Student: A tryptophan stands out in this largely helical site on the target, a DUF4286 family protein from Chitinophagaceae.

The target sequence is: MILYNVTIKPDWDIHEAWVEWMKGEHFNDMQSTGLIKRCQLLRLLDMDESDGPTYACQYFLDGLADYQEYLDKFADDMRQRGDRLWAGKYVAFRSLMEIVN

The starting antibody Fv is: VH: QVQLVQSGAEVKKPGSSVKVSCKASGYNIAFFGLHWVRQAPGQGLEWIGYIMPAAGKLEYNQNFKDKATITADESTNTAYMELSSLRSEDTAFYFCAREGISLEYWGQGTTVTVSS VL: DIQLTQSPSSLSASVGDRVTMSCKSSQSLQGSGSSINFLAWYQQKPGKAPKLLIYWASSLQSGVPSRFSGSGSGTDFTLTISSLQPEDIATYYCHQDKDGYTFGGGTKLEIK

Structure prediction before any mutation:
């Protein structure tokens, strides 16, 4: 099981809209790829929030082959659709993990 | 459940203006794109523009920039479209629609009739 | 500006027939990836709002009968009804949201 994690700090002035968009639209789009089996949104606690809150967007895939297919076929479009609304209003850091339990 | 309920039919004279409302329930209009679409009698669908207040987005079809003004009142969860300097060719059905994967949720439509 | 051209403008068929209709785009609707085409199909019955049938050119919206299917990529797209039913009398519109928001002119479907 592979966990693709995107850590995002949206600006304070847009963070509520971004959370609702993530839950109400973007997670559904990600699952509609057929490669992302589950989505989870977490807020990081005990963080410096002077520039905004910090979230973890967690995407669960069956394996590395599915992750590579997501990158090849969907990732650029998913980023561009989000950036229609949010470009310049967030920072992001990406990490890829294997679930070992 | 998401619902969009539009104001009733309007009959207007040329040169006047009209303001059509779209009241949302089941979600907060600030957080999703709300679109306006025109359909002249016997004609196809034509996109007018959209608003998403919390993202600071307000965009228009270039053909409607001088005709339509789209606003939202978050306290009443209601979007508005005002048409100015009405002409007979503005006679149409006007729909609001909420953005999802595409335009998933639609209002029932509002007839605007411009006649002398 | 992306323009969509639908053909034919009207179509008449019998119950049980396989029905196809076309949407052509002035520019590619394929996204920067290889899999998404930003083309949707809507059904509109007289006096009603449009109803979403197909998104991403070929994905069936929840609650839409499986006799509806979409195909095509780039600039050429097709909506197919595999076995026409009486309730399928409507006008069908294609729509793009790759760059701006554009509807096609529609195909009016009637039963013989």
């Amino acid at each position: 099981m592979i966990l693709y994690n995107v850590t995002i700090k949206p600006d304070w002035d847009i963070h509520e809209a971004w959370v609702e968009w993530m839950k109400g639209e973007h997670f559904n789009d990600m699952q509609s790829t057929g490669l992302i089996k589950r989505c989870q949104l977490l807020r990081l606690l005990d963080m410096d929030e002077s520039d905004g809150p910090t979230y973890a967007c967690q995407y669960f895939l069956d394996g590395l082959a599915d992750y590579q297919e997501y990158l090849d076929k969907f990732a650029d479009d998913m980023r561009q659709r989000g950036d229609r609304l949010w470009a310049g209003k967030y920072v992001a850091f990406r990490s890829l993990m294997e679930i070992v339990n | 459940q998401v619902q969009l309920v539009q104001s009733g039919a309007e009959v207007k004279k040329p040169g006047s203006s009209v303001k059509v409302s779209c009241k949302a329930s089941g979600y907060n209009i600030a957080f999703f794109g709300l679109h306006w679409v025109r359909q002249a009698p016997g004609q196809g669908l034509e996109w007018i523009g959209y608003i998403m207040p919390a993202a600071g987005k307000l965009e228009y079809n270039q053909n409607f920039k001088d005709k339509a003004t789209i606003t939202a009142d978050e306290s009443t969860n209601t979007a508005y479209m005002e048409l100015s300097s009405l002409r007979s060719e503005d006679t149409a059905f006007y729909f609001c629609a909420r953005e999802g994967i595409s335009l998933e949720y639609w209002g029932q439509g509002t007839t605007v009739t411009v006649s002398s | 500006d992306i323009q969509l051209t639908q053909s034919p403008s009207s179509l008449s068929a019998s119950v049980g027939d396989r029905v196809t209709m076309s949407c052509k785009s002035s520019q590619s609707l394929q996204g920067s990836g290889s899999s998404i085409n930003f083309l949707a199909w809507y059904q509109q019955k007289p006096g009603k709002a449009p109803k979403l049938l197909i998104y991403w050119a070929s994905s069936l919206q929840s609650g839409v009968p499986s006799r509806f299917s979409g195909s095509g990529s780039g600039t050429d797209f097709t909506l197919t009804i595999s076995s026409l039913q009486p309730e399928d009398i409507a006008t069908y519109y294609c729509h793009q949201d790759k760059d701006g928001y554009t509807f096609g002119g529609g195909t009016k479907l009637e039963i013989k």

How should I read the variants?

Tutor: Structures and outcomes alike come from computation, with nothing measured in a laboratory. Each variant is compared with the template, the best design so far. Antibody residues are marked VH or VL, unmarked ones belong to the target, and numbering is sequential along each chain.

Student: What comes of VH Gly33 to Val with VL Ser35 to Lys? The glycine has no stable contact, and the serine rests against Lys73 and Phe74.

Tutor: This variant is predicted to bind far more tightly and becomes the template. VH Val33 meets Leu85, while VL Lys35 lies against Lys73, their backbones hydrogen bonded. Elsewhere, VH Arg98 gains a hydrogen bond to the Gly24 backbone. Added hydrophobic contact and backbone bonding may both help, but neither mutation can be singled out.

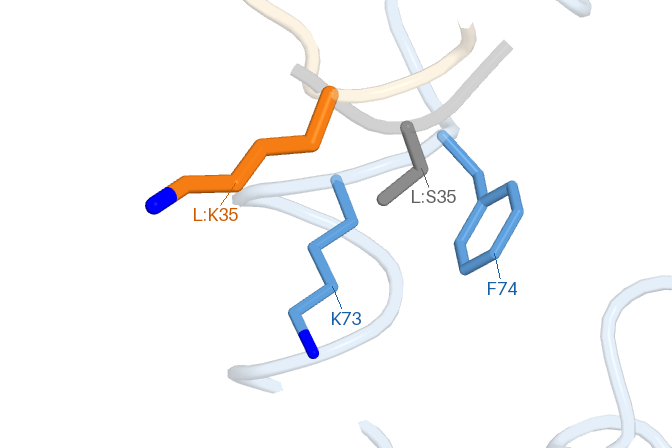
VL Ser35 to Lys beside Lys73 and Phe74, with the old side chain gray, the new one orange and target residues blue. The close-ups each come from a single predicted structure, whose polar contacts are dashed; only those that persist from model to model count as bonds in the text.

Student: What about VH Glu104 to Leu with VL Phe38 to Tyr? Only the phenylalanine has a steady partner, Asp77.

Tutor: Predicted binding is about the same, so the template stays. The tyrosine adds a hydrogen bond to Asp77, and the leucine finds no partner. VH Glu99 loses its salt bridge to Arg81, possibly offsetting the gain.

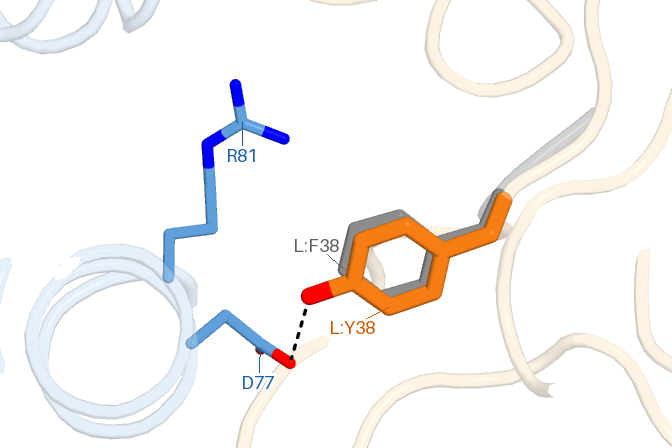
VL Phe38 to Tyr, with Asp77 and Arg81.

Student: Suppose VL Phe38 to Tyr, at Asp77, comes with VH Met52 to Lys, where the methionine lies against Leu85 and Trp86?

Tutor: That pair comes out far behind in the prediction. No reliable bound structure emerges, but I suspect a charge fits poorly against those hydrophobic residues.

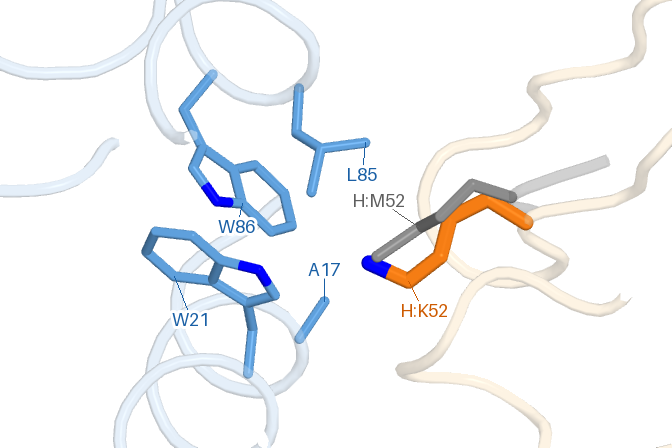
VH Met52 to Lys, with Ala17, Trp21, Leu85 and Trp86.

Student: VH Phe31 covers Glu16, Ala17 and Glu20, and VH Ile101 touches Asp29 while its backbone bonds to Arg81. What about VH Phe31 to Gly with VH Ile101 to Asp?

Tutor: They are predicted to impair binding severely. The glycine only grazes Ala17 and Trp21, and the aspartate sits near the equally negative Asp29. Lost ring packing and charge repulsion could both contribute.

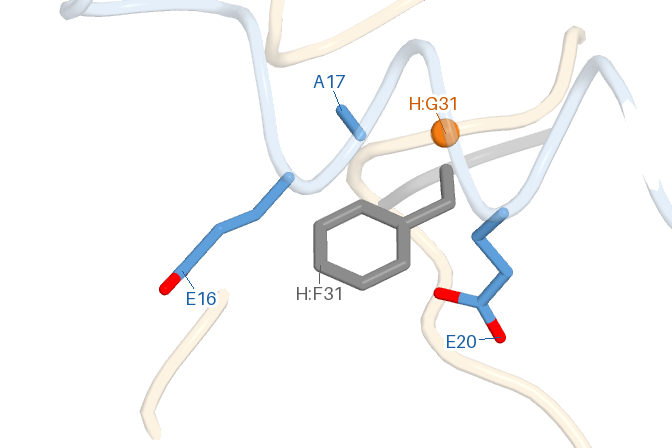
VH Phe31 to Gly, with Glu16, Ala17 and Glu20.

Student: And VH Tyr50 to Met with VH Met52 to Gly? The tyrosine brushes Arg84, and the original methionine contacts Leu85 and Trp86.

Tutor: This variant is predicted to bind more weakly. Neither replacement keeps a steady contact. VL Asp97 and VL Lys98 gain backbone hydrogen bonds to Arg84, apparently too little to repay the lost packing and polar contacts.

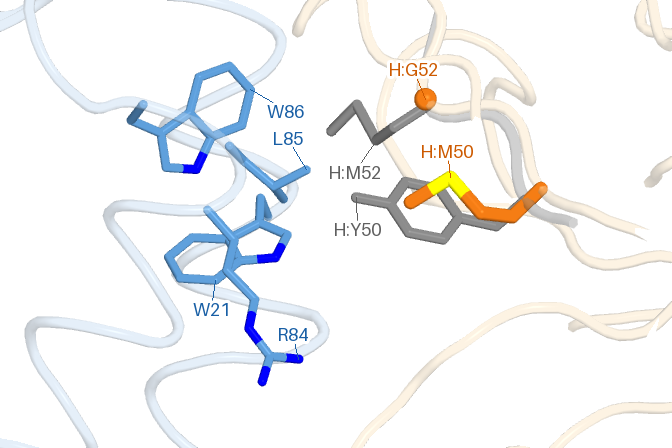
VH Met52 to Gly and VH Tyr50 to Met, with Trp21, Arg84, Leu85 and Trp86.

Student: How does VH Met52 to Val, at that same patch, fare with VH Glu99 to Leu? The glutamate lies near Glu25 and forms salt bridges with Arg81 and Arg84.

Tutor: The combination is predicted to be very damaging, and its contacts cannot be trusted. Valine may be too short for the patch, and leucine would forfeit the salt bridges even while relieving repulsion.

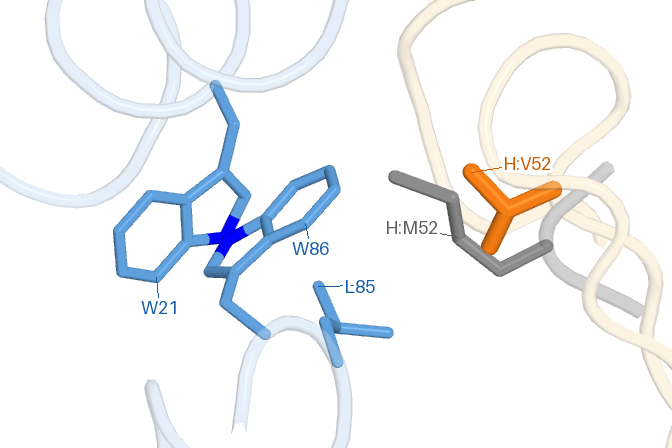
VH Met52 to Val, with Trp21, Leu85 and Trp86.

Student: What about VH Pro53 to Arg with VL Gly33 to Lys? The proline has no regular partner, and the glycine skims Asp72 and Asp76.

Tutor: These are predicted to improve binding, and both enter the template. VL Lys33 settles against Asp76, while VH Arg53 makes no lasting contact. Extra positive charge plausibly suits this acidic surface, though neither forms a salt bridge and VH Glu99 loses its bridge to Arg81.

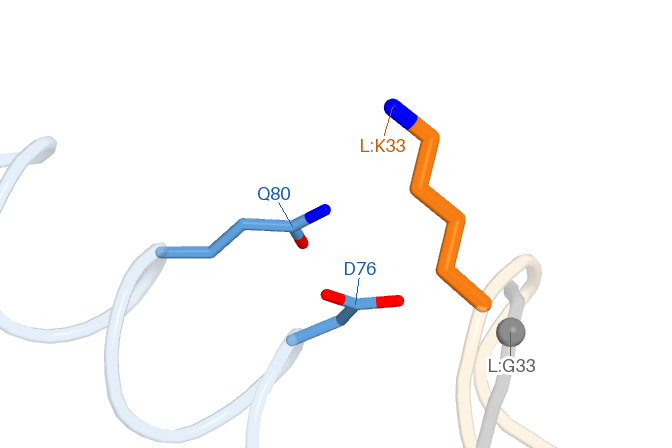
VL Gly33 to Lys, with Asp76 and Gln80.

Student: Take VH Ala54 to Leu with VH Glu99 to Ala. VH Ala54 lightly touches Ile14 and Ala17, and the glutamate still pairs with Arg84.

Tutor: The variant falls far behind in the prediction, with no dependable placement on the target. Leucine may crowd a tight spot, and removing the glutamate again sacrifices a charge pair.

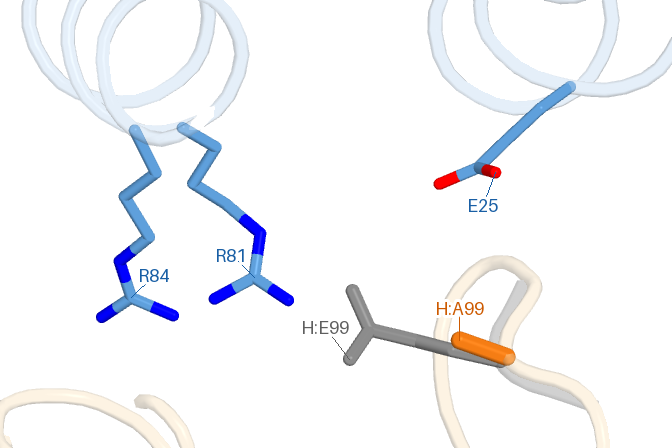
VH Glu99 to Ala, with Glu25, Arg81 and Arg84.

Student: And VH Phe32 to Arg with VH Ala54 to Phe? The existing ring spans Glu20, Trp21, Gly24 and Glu25, while the alanine just reaches Ile14 and Ala17.

Tutor: Much weaker binding is predicted. Without a credible complex, I can only infer that arginine replaces the ring poorly, or that VH position 54 lacks room.

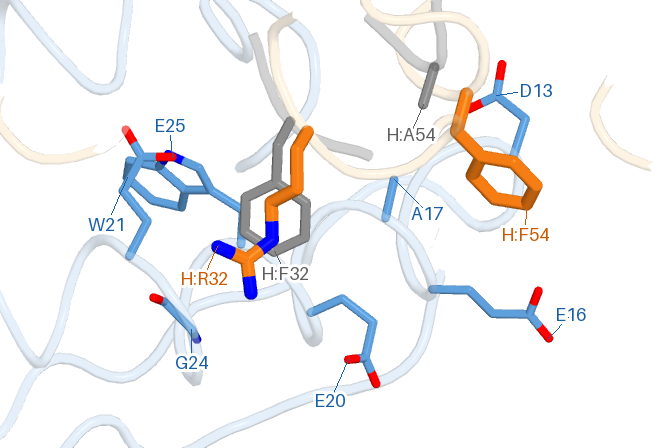
VH Phe32 to Arg and VH Ala54 to Phe, with target residues including Ala17, Glu20, Trp21, Gly24 and Glu25.

Student: What if that ring changes by VH Phe32 to Tyr, alongside VH Tyr50 to Trp? VH Tyr50 now leans on Arg84 and hydrogen bonds to it.

Tutor: This is predicted to be strongly damaging. VH Tyr32 bonds to the Glu20 backbone but leaves Trp21, and VH Arg98 loses its bond to Gly24. The tryptophan touches Arg84 and Leu85 without a hydrogen bond. Perhaps the added hydroxyl shifts a closely fitted ring.

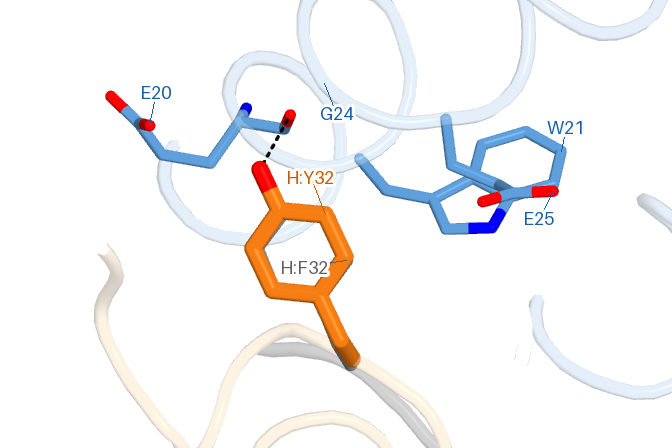
VH Phe32 to Tyr, with Glu20, Trp21, Gly24 and Glu25.

Student: VH Arg98 bonds to the Gly24 backbone, and VH Ile101 rests on Asp29. What follows from VH Arg98 to Leu with VH Ile101 to Tyr?

Tutor: The antibody is predicted to bind far more weakly, and its position is uncertain. Leucine's side chain cannot donate that hydrogen bond, and tyrosine may be too bulky.

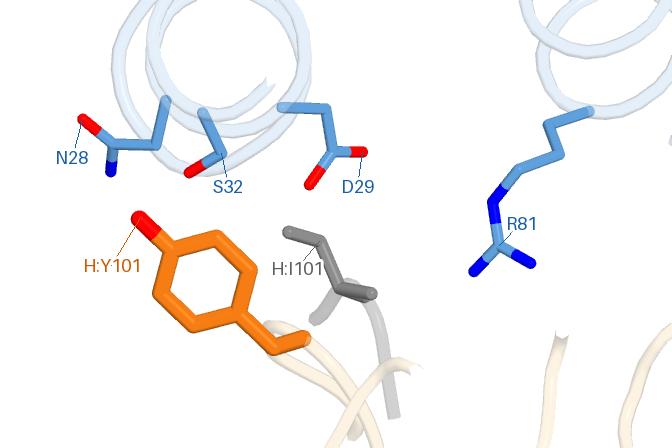
VH Ile101 to Tyr, with Asn28, Asp29, Ser32 and Arg81.

Student: How about VH Ile101 to Leu, again at Asp29, with VH Ala55 to Ser, where the alanine meets Leu85 and Trp86?

Tutor: They are predicted to be tolerated, without a gain, so the template stands. Both replacements keep the same partners, probably because their sizes change little, although VH Lys57 slips off Leu85.

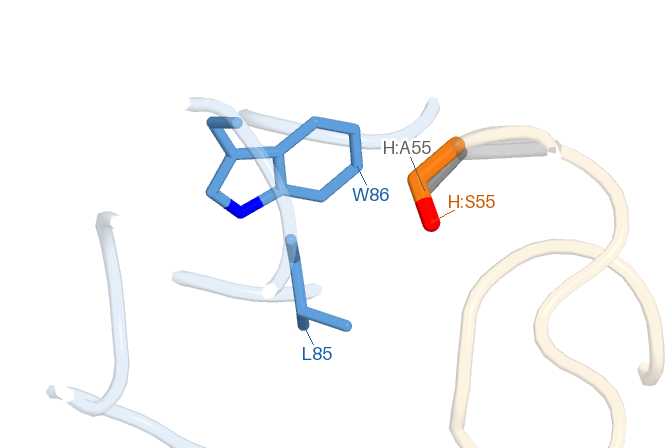
VH Ala55 to Ser, with Leu85 and Trp86.

Student: What about VH Tyr50 to Trp with VL Tyr101 to Ile? Both tyrosines hydrogen bond to Arg84.

Tutor: The prediction comes out about level, and neither is kept. Both bonds disappear and the isoleucine has no steady contact, but tryptophan packing against Arg84 and Leu85 may compensate. This suggests that VH Phe32 to Tyr is the costly half of the earlier pairing.

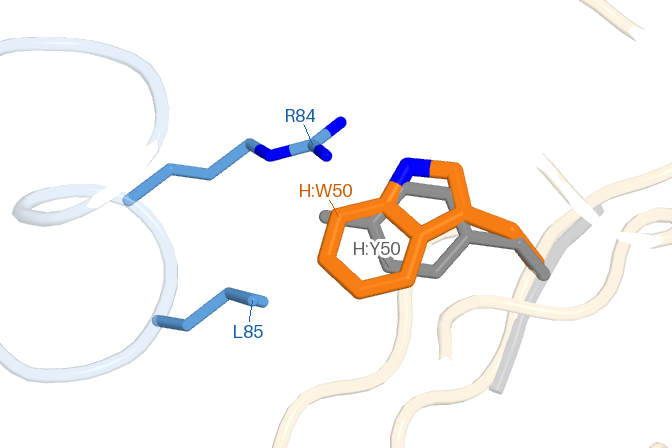
VH Tyr50 to Trp, with Arg84 and Leu85.

Student: And VH Ala55 to Val with VL Tyr55 to Thr? The alanine sits on Leu85 and Trp86, and the tyrosine, a framework residue, touches and hydrogen bonds to Ser32.

Tutor: Together they are predicted to impair binding. Valine keeps Trp86 but trades Leu85 for Lys89, while threonine loses Ser32, presumably for lack of reach. Either could be responsible.

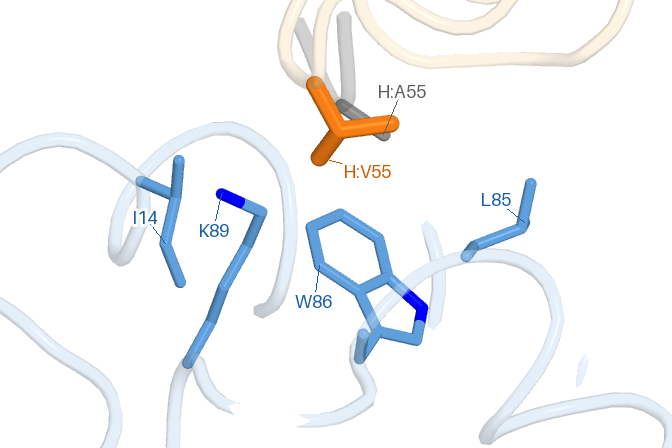
VH Ala55 to Val, with Ile14, Leu85, Trp86 and Lys89.

Student: What does VH Ile29 to Val do with VL Phe38 to Tyr? The isoleucine has no persistent contact, and the phenylalanine lies against Asp77.

Tutor: The pair is predicted to be advantageous and joins the template. Tyrosine again hydrogen bonds to Asp77, while valine stays out of contact. Some contacts vanish, including VH Val33 on Leu85. Since the same tyrosine bond appears in an earlier neutral variant, the contacts do not fully explain the gain.

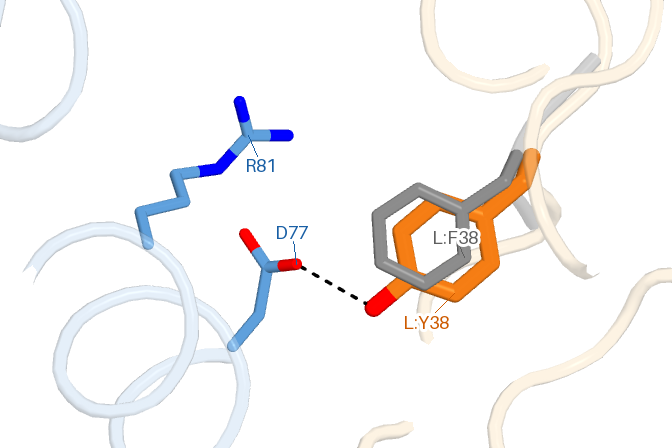
VL Phe38 to Tyr, shown with Asp77 and Arg81.

Student: And VH Lys57 to Tyr with VH Arg98 to His? The lysine touches Leu85, and the arginine bonds to the Gly24 backbone.

Tutor: That variant lands far behind in the prediction, with no trustworthy arrangement to inspect. Histidine may be too short to reach Gly24, though the tyrosine could also be at fault.

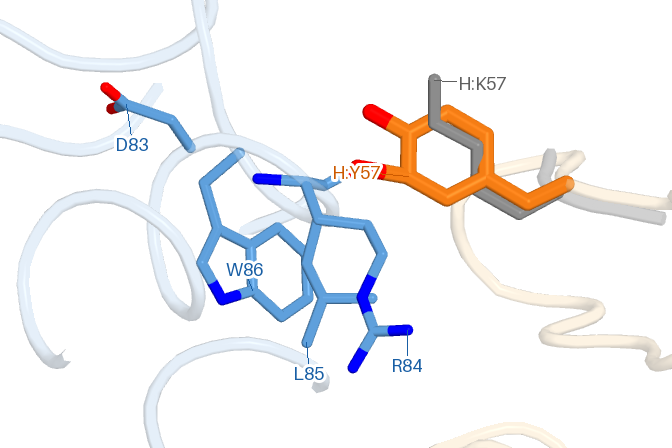
VH Lys57 to Tyr, with Asp83, Arg84, Leu85 and Trp86.

Student: Which design is best overall?

Tutor: The one combining VH Ile29 to Val, VH Gly33 to Val and VH Pro53 to Arg with VL Gly33 to Lys, VL Ser35 to Lys and VL Phe38 to Tyr. It is predicted to bind far more tightly than the start, through a confidently modelled interface.

Its sequence is: VH: QVQLVQSGAEVKKPGSSVKVSCKASGYNVAFFVLHWVRQAPGQGLEWIGYIMRAAGKLEYNQNFKDKATITADESTNTAYMELSSLRSEDTAFYFCAREGISLEYWGQGTTVTVSS VL: DIQLTQSPSSLSASVGDRVTMSCKSSQSLQGSKSKINYLAWYQQKPGKAPKLLIYWASSLQSGVPSRFSGSGSGTDFTLTISSLQPEDIATYYCHQDKDGYTFGGGTKLEIK

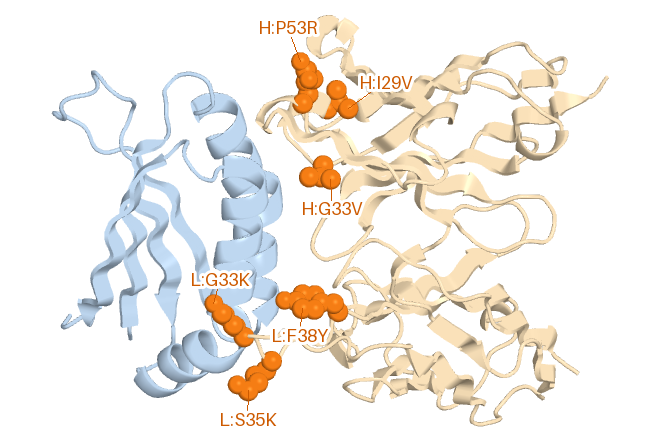
The whole final complex, with the target pale blue, the antibody pale orange and side chains that differ from the start as orange spheres.

Student: So what does this target want from a binder?

Tutor: The predictions favor phenylalanines at VH 31 and 32 along the helix from Glu16 to Glu25, and methionine at VH 52 with a small residue at VH 55 against Leu85 and Trp86. They favor keeping VH Arg98 for the Gly24 backbone, VH Glu99 and an aromatic at VH 50 for Arg84, and isoleucine or leucine at VH 101.

On VL, they favor lysines facing acidic residues: VL Lys33 rests on Asp76, and VL Lys35 ends up in a salt bridge with Asp72. VL Tyr38 bonds to Asp77, while VL Tyr55 and VL Trp56 supply aromatic packing around Ser32.

They argue against charging or shortening VH 52, enlarging VH 54, placing an acid beside Asp29, or replacing VH Phe32, even with tyrosine. Because the mutations come in pairs, each preference for a single position remains an inference.